Engineer: The binder covers a surface of helices, strands and loops on a PTS EIIA type-2 domain-containing protein from the Terrabacteria group.

The target is: MADVFNRKYIFLEKELPDQQAVFRFIAKQAVALQLAKKEQLVLKALEKREAEMSTGMQDGIAIPHAISSDIQQAAVLFVRTTKPVSEWETFDNTQVKQIIAMLVPADSTQAHLQILANFATTLIDENQRQALTNCQTAAEVYTFLTKEINANID

The starting minibinder is: PSLEEVKESKLNMAREKVADWGGKDPQDLLKEVTDSFINEISPDDELSDLFGSLHRVIKEVFKLMAKAQQ

The two are predicted to dock like this:
């Protein structure tokens, strides 16, 4: 399972008022997309990692992740909300609107860890954060994610 | 060394690299930090713990770079 990106994992214009609503949405989609079997186990994994340290970063971007034996394959889900998401702490006091969620099986490989590192390397650059924000379609977001993480696609 | 001491040591290494960075491309610095983290992974390390530790290192670098750019 080398390809964690899919246009079906990209959700734009979502009305999700707070962090818990975002986590429930991700967990529900994980089951609907057959990435996991039990919504509550995915939700608990997201909450556990978030409780260890907030996954909110800067410029309204958060990178939550869940590692669980209930997750059947690794996947990166992207969610952009119409309004800021409350109760998600960032270190620059911006309100979260863009969520890059990484779902990982419990037997995941070092390659999946490298994906998190690649996201971080891309997003530490202000121009790249702006480029992501300027993507307006699922196709544009998909191209951005695959270009920055897996240069061999398209 | 305990798991917590290993995690703290990696975080301190990240702080030192940022302090010595010299004002060049933040992407190159973060790549160096994360490559070092990944190259030092032991076969005995629990992968779930590694995700948490890597995330902590990444967030610290983001914070330090944001302060340096103000």
């Amino acid at each position: 399972m080398a390809d964690v990106f899919n246009r079906k994992y990209i959700f734009l214009e979502k009305e999700l008022p707070d962090q818990q609503a975002v986590f429930r949405f991700i967990a529900k989609q994980a089951v609907a997309l057959q990435l996991a079997k039990k919504e509550q186990l995915v939700l608990k994994a997201l909450e556990k990692r978030e409780a260890e340290m907030s996954t909110g970063m800067q410029d309204g971007i958060a990178i939550p992740h869940a590692i669980s034996s209930d997750i059947q394959q690794a996947a990166v889900l992207f969610v952009r909300t119409t309004k800021p998401v409350s109760e998600w702490e960032t270190f620059d006091n911006t309100q979260v609107k863009q969520i890059i969620a990484m779902l990982v099986p419990a037997d995941s490989t070092q390659a999946h860890l490298q994906i998190l590192a690649n996201f971080a390397t891309t997003l530490i650059d202000e121009n790249q954060r702006q480029a992501l924000t300027n993507c307006q379609t699922a196709a544009e977001v998909y191209t951005f994610l695959t270009k920055e993480i897996n240069a061999n696609i398209d | 060394p305990s798991l917590e001491e290993v995690k703290e040591s990696k975080l301190n290494m990240a702080r030192e690299k940022v302090a010595d960075w010299g004002g060049k491309d933040p992407q190159d610095l973060l790549k160096e930090v994360t490559d070092s983290f990944i190259n030092e992974i032991s076969p005995d390390d629990e992968l779930s713990d590694l995700f948490g530790s890597l995330h902590r290192v990444i967030k610290e670098v983001f914070k330090l770079m944001a302060k340096a750019q103000q």

Analyst: All structures and binding changes here are computed predictions, not measurements.

Engineer: Rate binder mutation Phe62→Ile as positive, negative or null for affinity.

Analyst: Null, most likely, so the parent, our best design so far, stays. On binder helix 3, isoleucine keeps target Phe91 and Ile124 but loses Met57, Ala120 and Leu123, at no apparent cost.

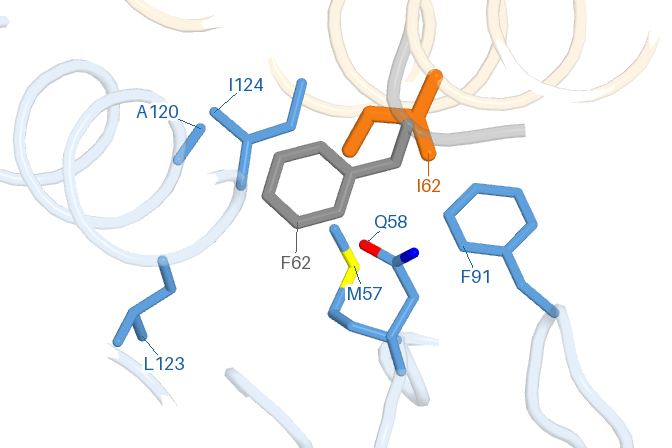
Phe62→Ile near target Phe91 and Ile124, with the old side chain gray, the new orange and target residues blue. Each close-up shows one of several predicted models, with close polar atoms joined by dashes; the discussion ignores those that don't recur across predictions.

Engineer: Following Phe62→Trp, how does the binder compare with the parent?

Analyst: It is predicted to bind better and becomes the parent. The larger ring keeps phenylalanine's contacts, adds target Gln58 and Arg129, and hydrogen-bonds to the Ala120 backbone, probably filling this site more fully.

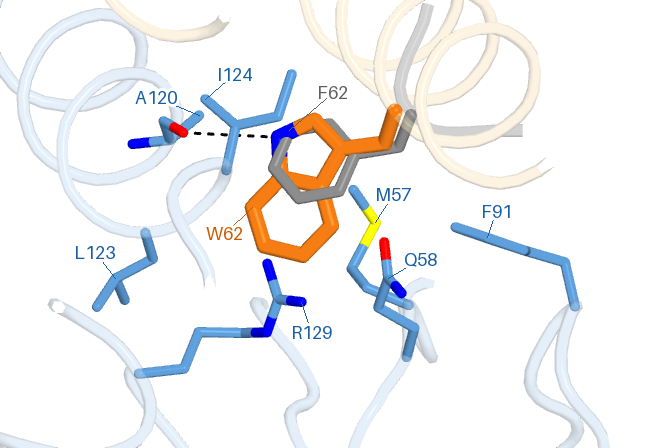
Phe62→Trp among target Gln58, Ala120 and Arg129.

Engineer: True or false: Phe51→Ser with Ile58→Phe weakens binding.

Analyst: True, and greatly, by prediction. In helix 3, Phe51 lies against target His65, Ile67, Met102, Val104, His112, Leu113 and Leu116, while Ile58 meets target Leu116 and Ala120. The variant has no reliable placement; lost packing or crowding could be responsible.

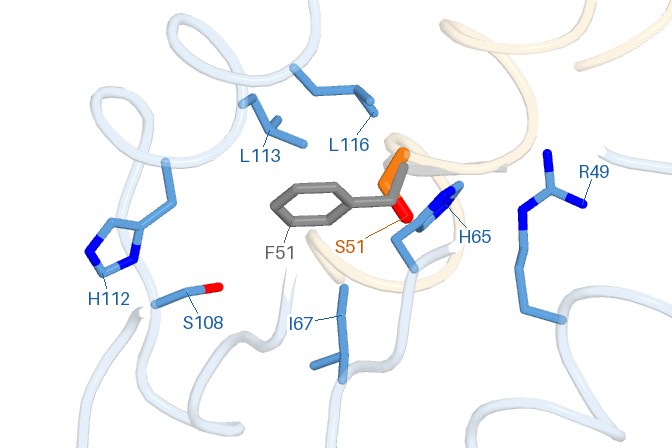
Phe51→Ser near target His65, Ile67 and Leu113.

Engineer: Would Ser48→Ile with Trp62→Phe make a stronger or weaker candidate?

Analyst: Weaker, it seems. Ile48, on helix 3, gains packing against target Ile67 and a backbone hydrogen bond to Arg49. Phe62 gives up tryptophan's extra contacts, which probably matters more.

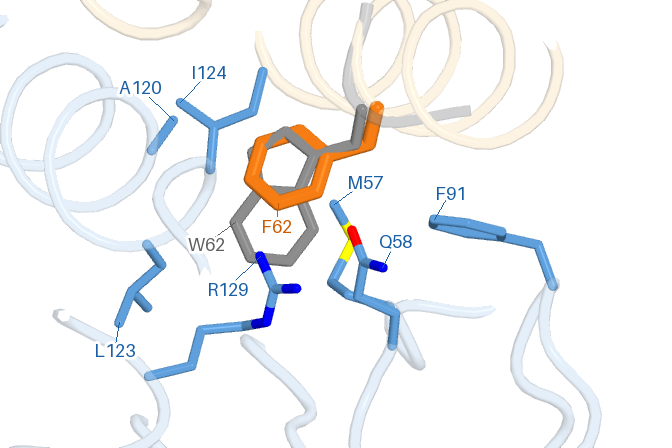
Trp62→Phe among target Gln58, Ala120 and Arg129.

Engineer: Rank Asp35→Pro against the parent.

Analyst: The parent is predicted to bind far more strongly. Asp35 only grazes target Gln114, so lost contact explains little. Proline lacks a backbone amide hydrogen and probably disrupts binder helix 2.

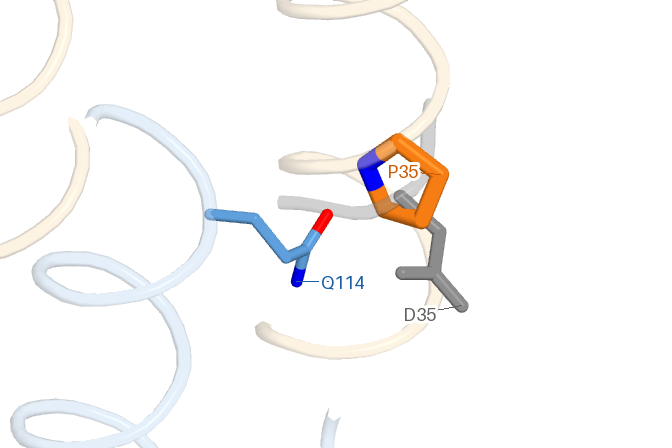
Asp35→Pro beside target Gln114.

Engineer: How do you rate Thr34→Trp with Gly52→Tyr for affinity?

Analyst: Strongly negative, most likely. On helix 2, Thr34 touches target Ala117; tryptophan adds Leu113 and a hydrogen bond to Gln114. On helix 3, Tyr52 presses against target Arg49 and Glu52, where glycine makes little contact. Despite these additions, the rings may be too bulky.

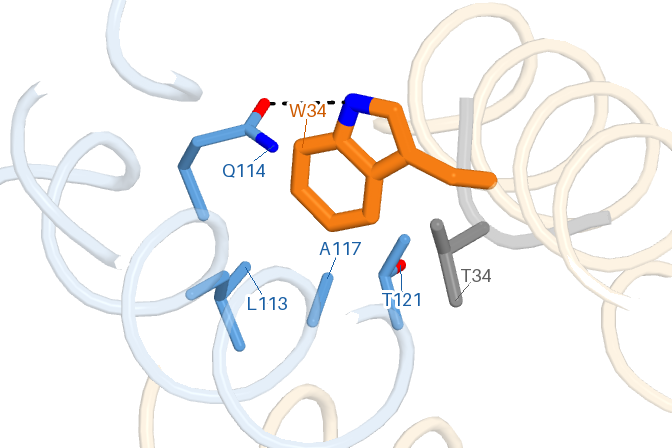
Thr34→Trp near target Leu113, Gln114 and Ala117.

Engineer: Following Leu30→Tyr and Phe51→Arg, how does binding compare?

Analyst: It is predicted to be far worse. Leu30, on helix 2, normally rests against target Ala120, Thr121 and Ile124. The variant's position is uncertain, but burying a charge in Phe51's largely nonpolar pocket is plausibly costly, and tyrosine may fit poorly too.

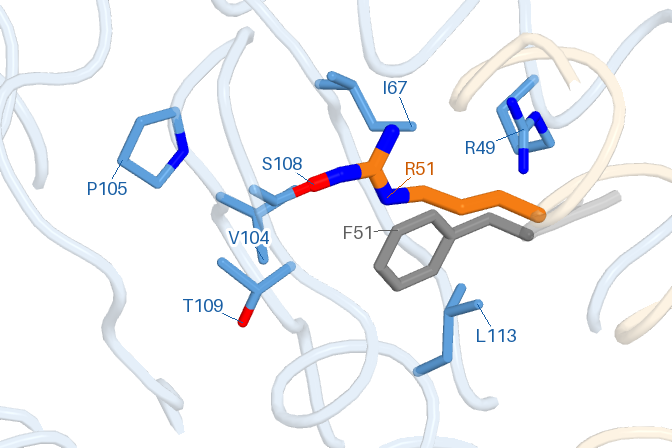
Phe51→Arg near target Ile67, Val104 and Leu113.

Engineer: True or false: with Leu54→Trp and His55→Val, the binder falls behind the parent.

Analyst: True, it is expected to bind much less well. In helix 3, position 54 trades target Leu113 and Leu116 for Ala117 and Ala120, suggesting tryptophan cannot fit leucine's space. Position 55 keeps target His65 but loses Met53, Thr55 and Ile63.

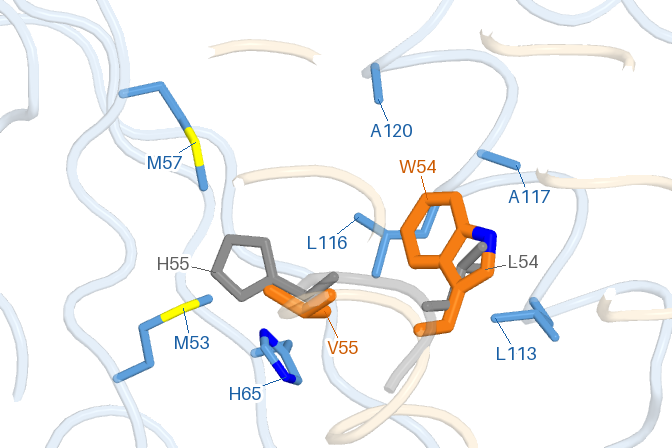
Leu54→Trp and His55→Val near target His65, Leu116 and Ala117.

Engineer: Would His55→Ser with Met65→Ile be stronger or weaker?

Analyst: Neither; predicted binding is equivalent, so the parent stays. Serine replaces histidine's packing with a hydrogen bond to target Arg49, perhaps compensating. Late in helix 3, either residue at 65 touches target Ile124.

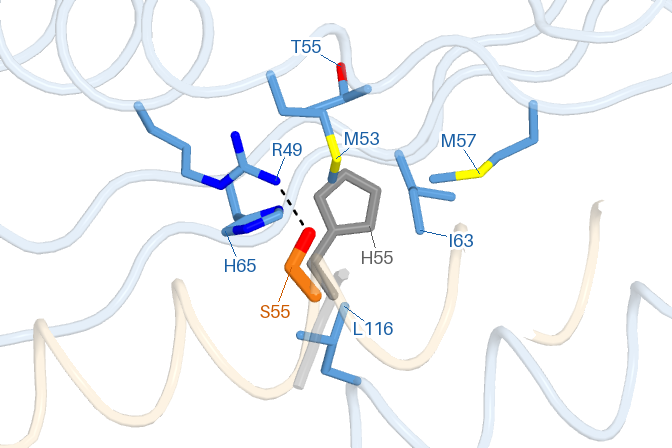
His55→Ser near target Arg49 and His65.

Engineer: Which binds more strongly, the parent or Arg56→Glu with Lys63→Phe?

Analyst: The variant, by a large predicted margin, and it becomes the parent. Both helix 3 positions keep their partners: target Met53 for 56 and Phe91 for 63. Aromatic packing or reduced positive charge may help, but this round cannot separate them. Binder Ser42 also gains a backbone hydrogen bond to target Gln110.

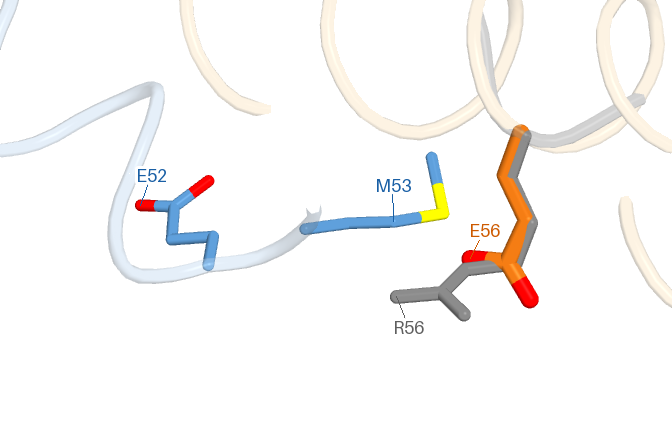
Arg56→Glu beside target Glu52 and Met53.

Engineer: Is Ile38→Met with Glu56→Ile positive, negative or null?

Analyst: Negative, most likely. On helix 2, methionine keeps target Leu113 but loses Gln114, while Ile56 still touches target Met53. Either the lost packing or the lost charge could matter.

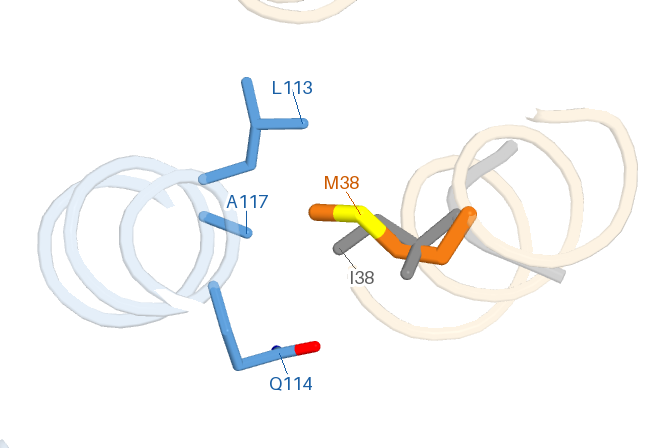
Ile38→Met beside target Leu113 and Gln114.

Engineer: After Pro26→Ile and Gln27→Met, how does the binder compare?

Analyst: It is expected to bind comparably, and neither mutation is kept. Early in helix 2, position 26 still touches target Ile124. Methionine loses glutamine's hydrogen bonds to the backbone of target Thr121 and Thr122, suggesting they are dispensable here.

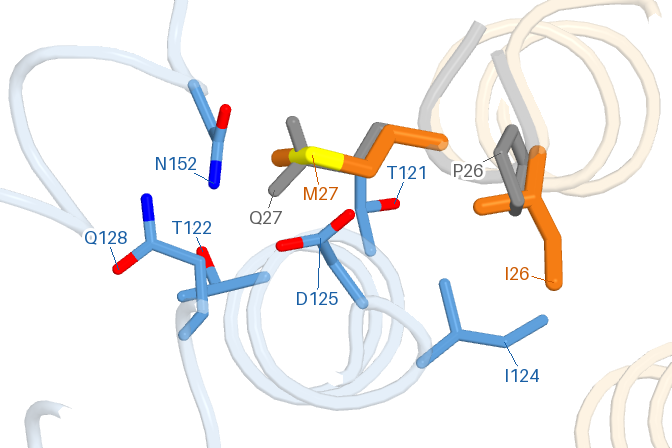
Pro26→Ile and Gln27→Met near target Thr121, Ile124 and Asp125.

Engineer: True or false: Leu54→His with Ile58→Arg binds less well than the parent.

Analyst: True, far less well in the prediction. No dependable bound arrangement emerges. Both original side chains cover target Leu116, on a nonpolar helix face that probably accommodates polar or charged groups poorly.

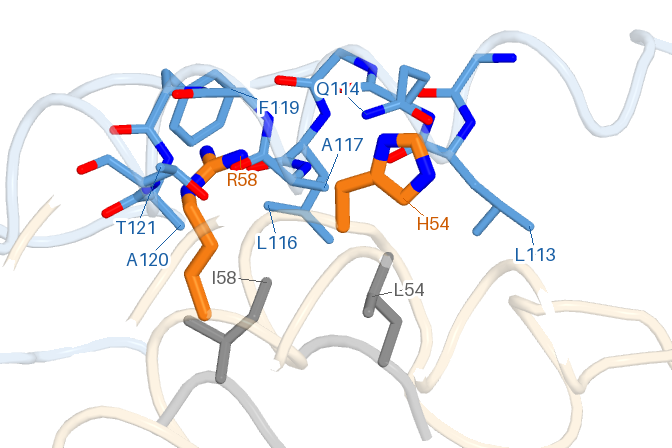
Leu54→His and Ile58→Arg, laid onto the parent's pose, near target Leu113, Leu116 and Ala120.

Engineer: Would Ile58→Val with Phe63→Lys be a stronger or weaker candidate?

Analyst: Much weaker, the prediction suggests. The shorter valine keeps target Ala120 but loses Leu116. Lysine still reaches target Phe91, though without a ring. Both changes may contribute.

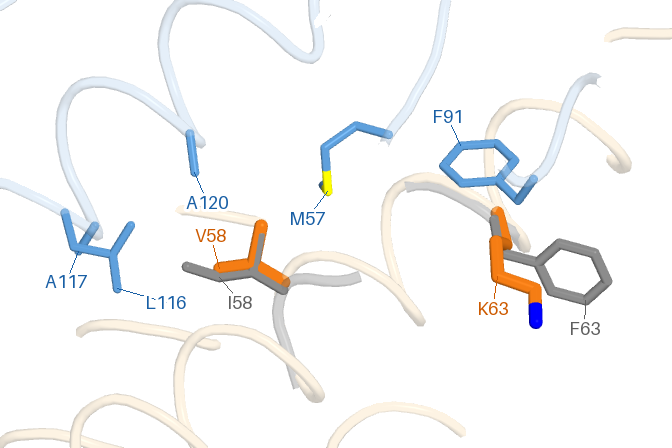
Ile58→Val and Phe63→Lys near target Phe91, Leu116 and Ala120.

Engineer: Rank His55→Ser alone against the parent.

Analyst: They look equivalent, and histidine stays. Serine again hydrogen-bonds to target Arg49, possibly offsetting lost packing against Thr55, Ile63 and His65.

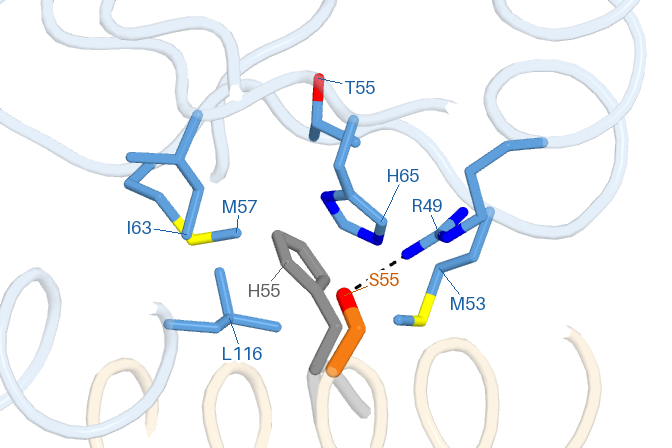
His55→Ser among target Arg49, Thr55, Ile63 and His65.

Engineer: Rate Phe51→Val with Phe63→Arg for affinity.

Analyst: Null, by prediction, leaving the parent unchanged. Valine retains target His65, Ile67 and Leu113, and arginine lies against target Phe91. Neither binder ring seems essential in this pairing: valine is still nonpolar, and arginine's flat, charged end can stack on aromatics.

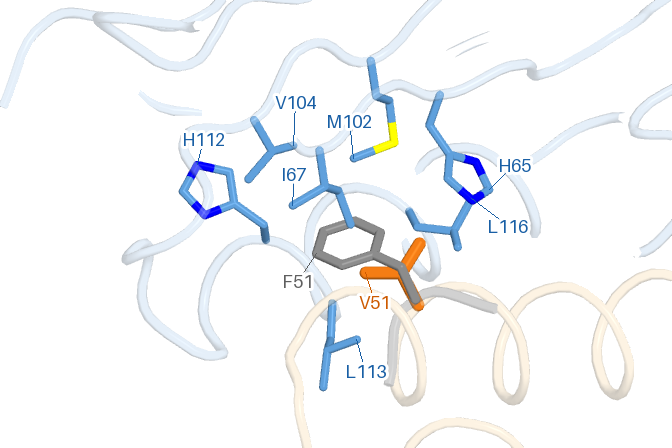
Phe51→Val near target His65, Ile67 and Leu113.

Engineer: Following Leu54→Ala and Val61→Arg, how does binding compare?

Analyst: It is predicted to be far worse. The binder cannot be placed with confidence. Alanine probably leaves a gap over target Leu113 and Leu116, while arginine may bring charge near target Ile124, which Val61 only brushes.

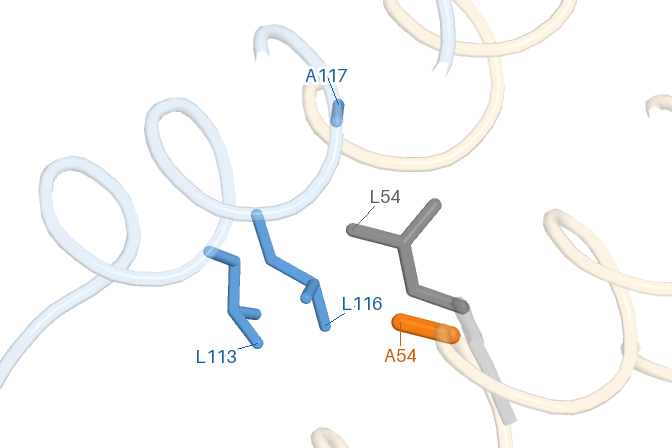
Leu54→Ala beside target Leu113 and Leu116.

Engineer: True or false: with Val61→Phe and Ala66→Val, the binder no longer matches the parent's affinity.

Analyst: False; it is predicted to bind better, and both mutations are kept. These helix 3 positions go from glancing contact to packing, Phe61 against target Ile124 and Val66 against target Phe91. Extra nonpolar coverage probably helps, though neither mutation is isolated.

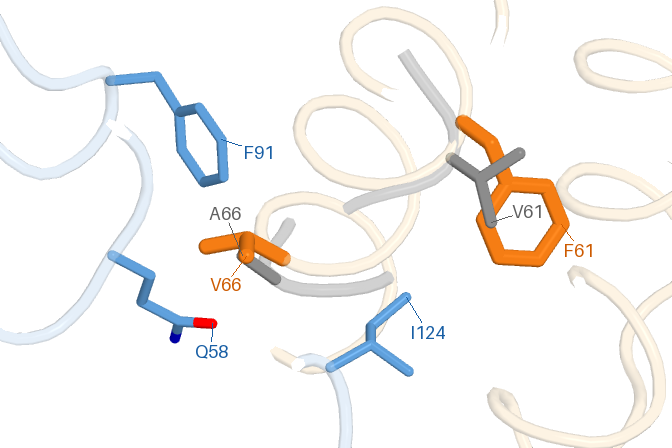
Val61→Phe and Ala66→Val near target Gln58, Phe91 and Ile124.

Engineer: Which design is best overall?

Analyst: The one carrying Arg56→Glu, Val61→Phe, Phe62→Trp, Lys63→Phe and Ala66→Val, predicted to bind far better than the start.

Its sequence is: PSLEEVKESKLNMAREKVADWGGKDPQDLLKEVTDSFINEISPDDELSDLFGSLHEVIKEFWFLMVKAQQ

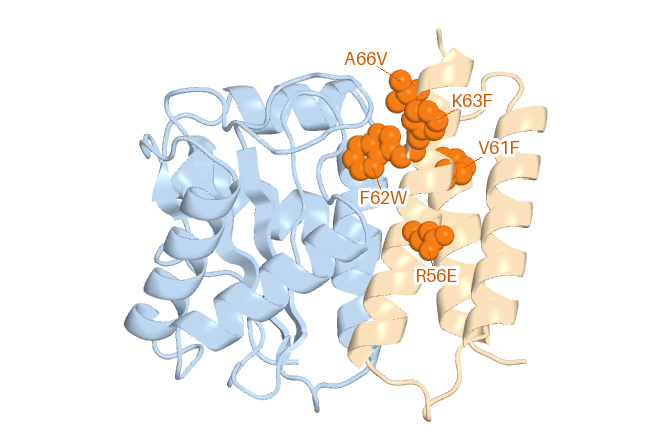
The final complex, with the target pale blue, the binder pale orange and side chains that differ from the start as orange spheres.

Engineer: What does this target want from a binder?

Analyst: The predictions favor a nonpolar face on binder helix 3, with Phe51, Leu54 and Ile58 covering the patch around target Leu113, Leu116 and Ala120. Valine may suffice at 51. Tryptophan is preferred at 62, between target Phe91 and Ile124. Phe61 with Val66, and Glu56 with Phe63, are supported as pairs. Binder position 55 accepts histidine or serine, and 26, 27 and 65 look tolerant.

They disfavor proline at 35 within helix 2. On the evidence of paired mutations, they also disfavor polar or charged residues at 51, 54 and 58, resizing 54 or 58, and bulky rings at 34 and 52.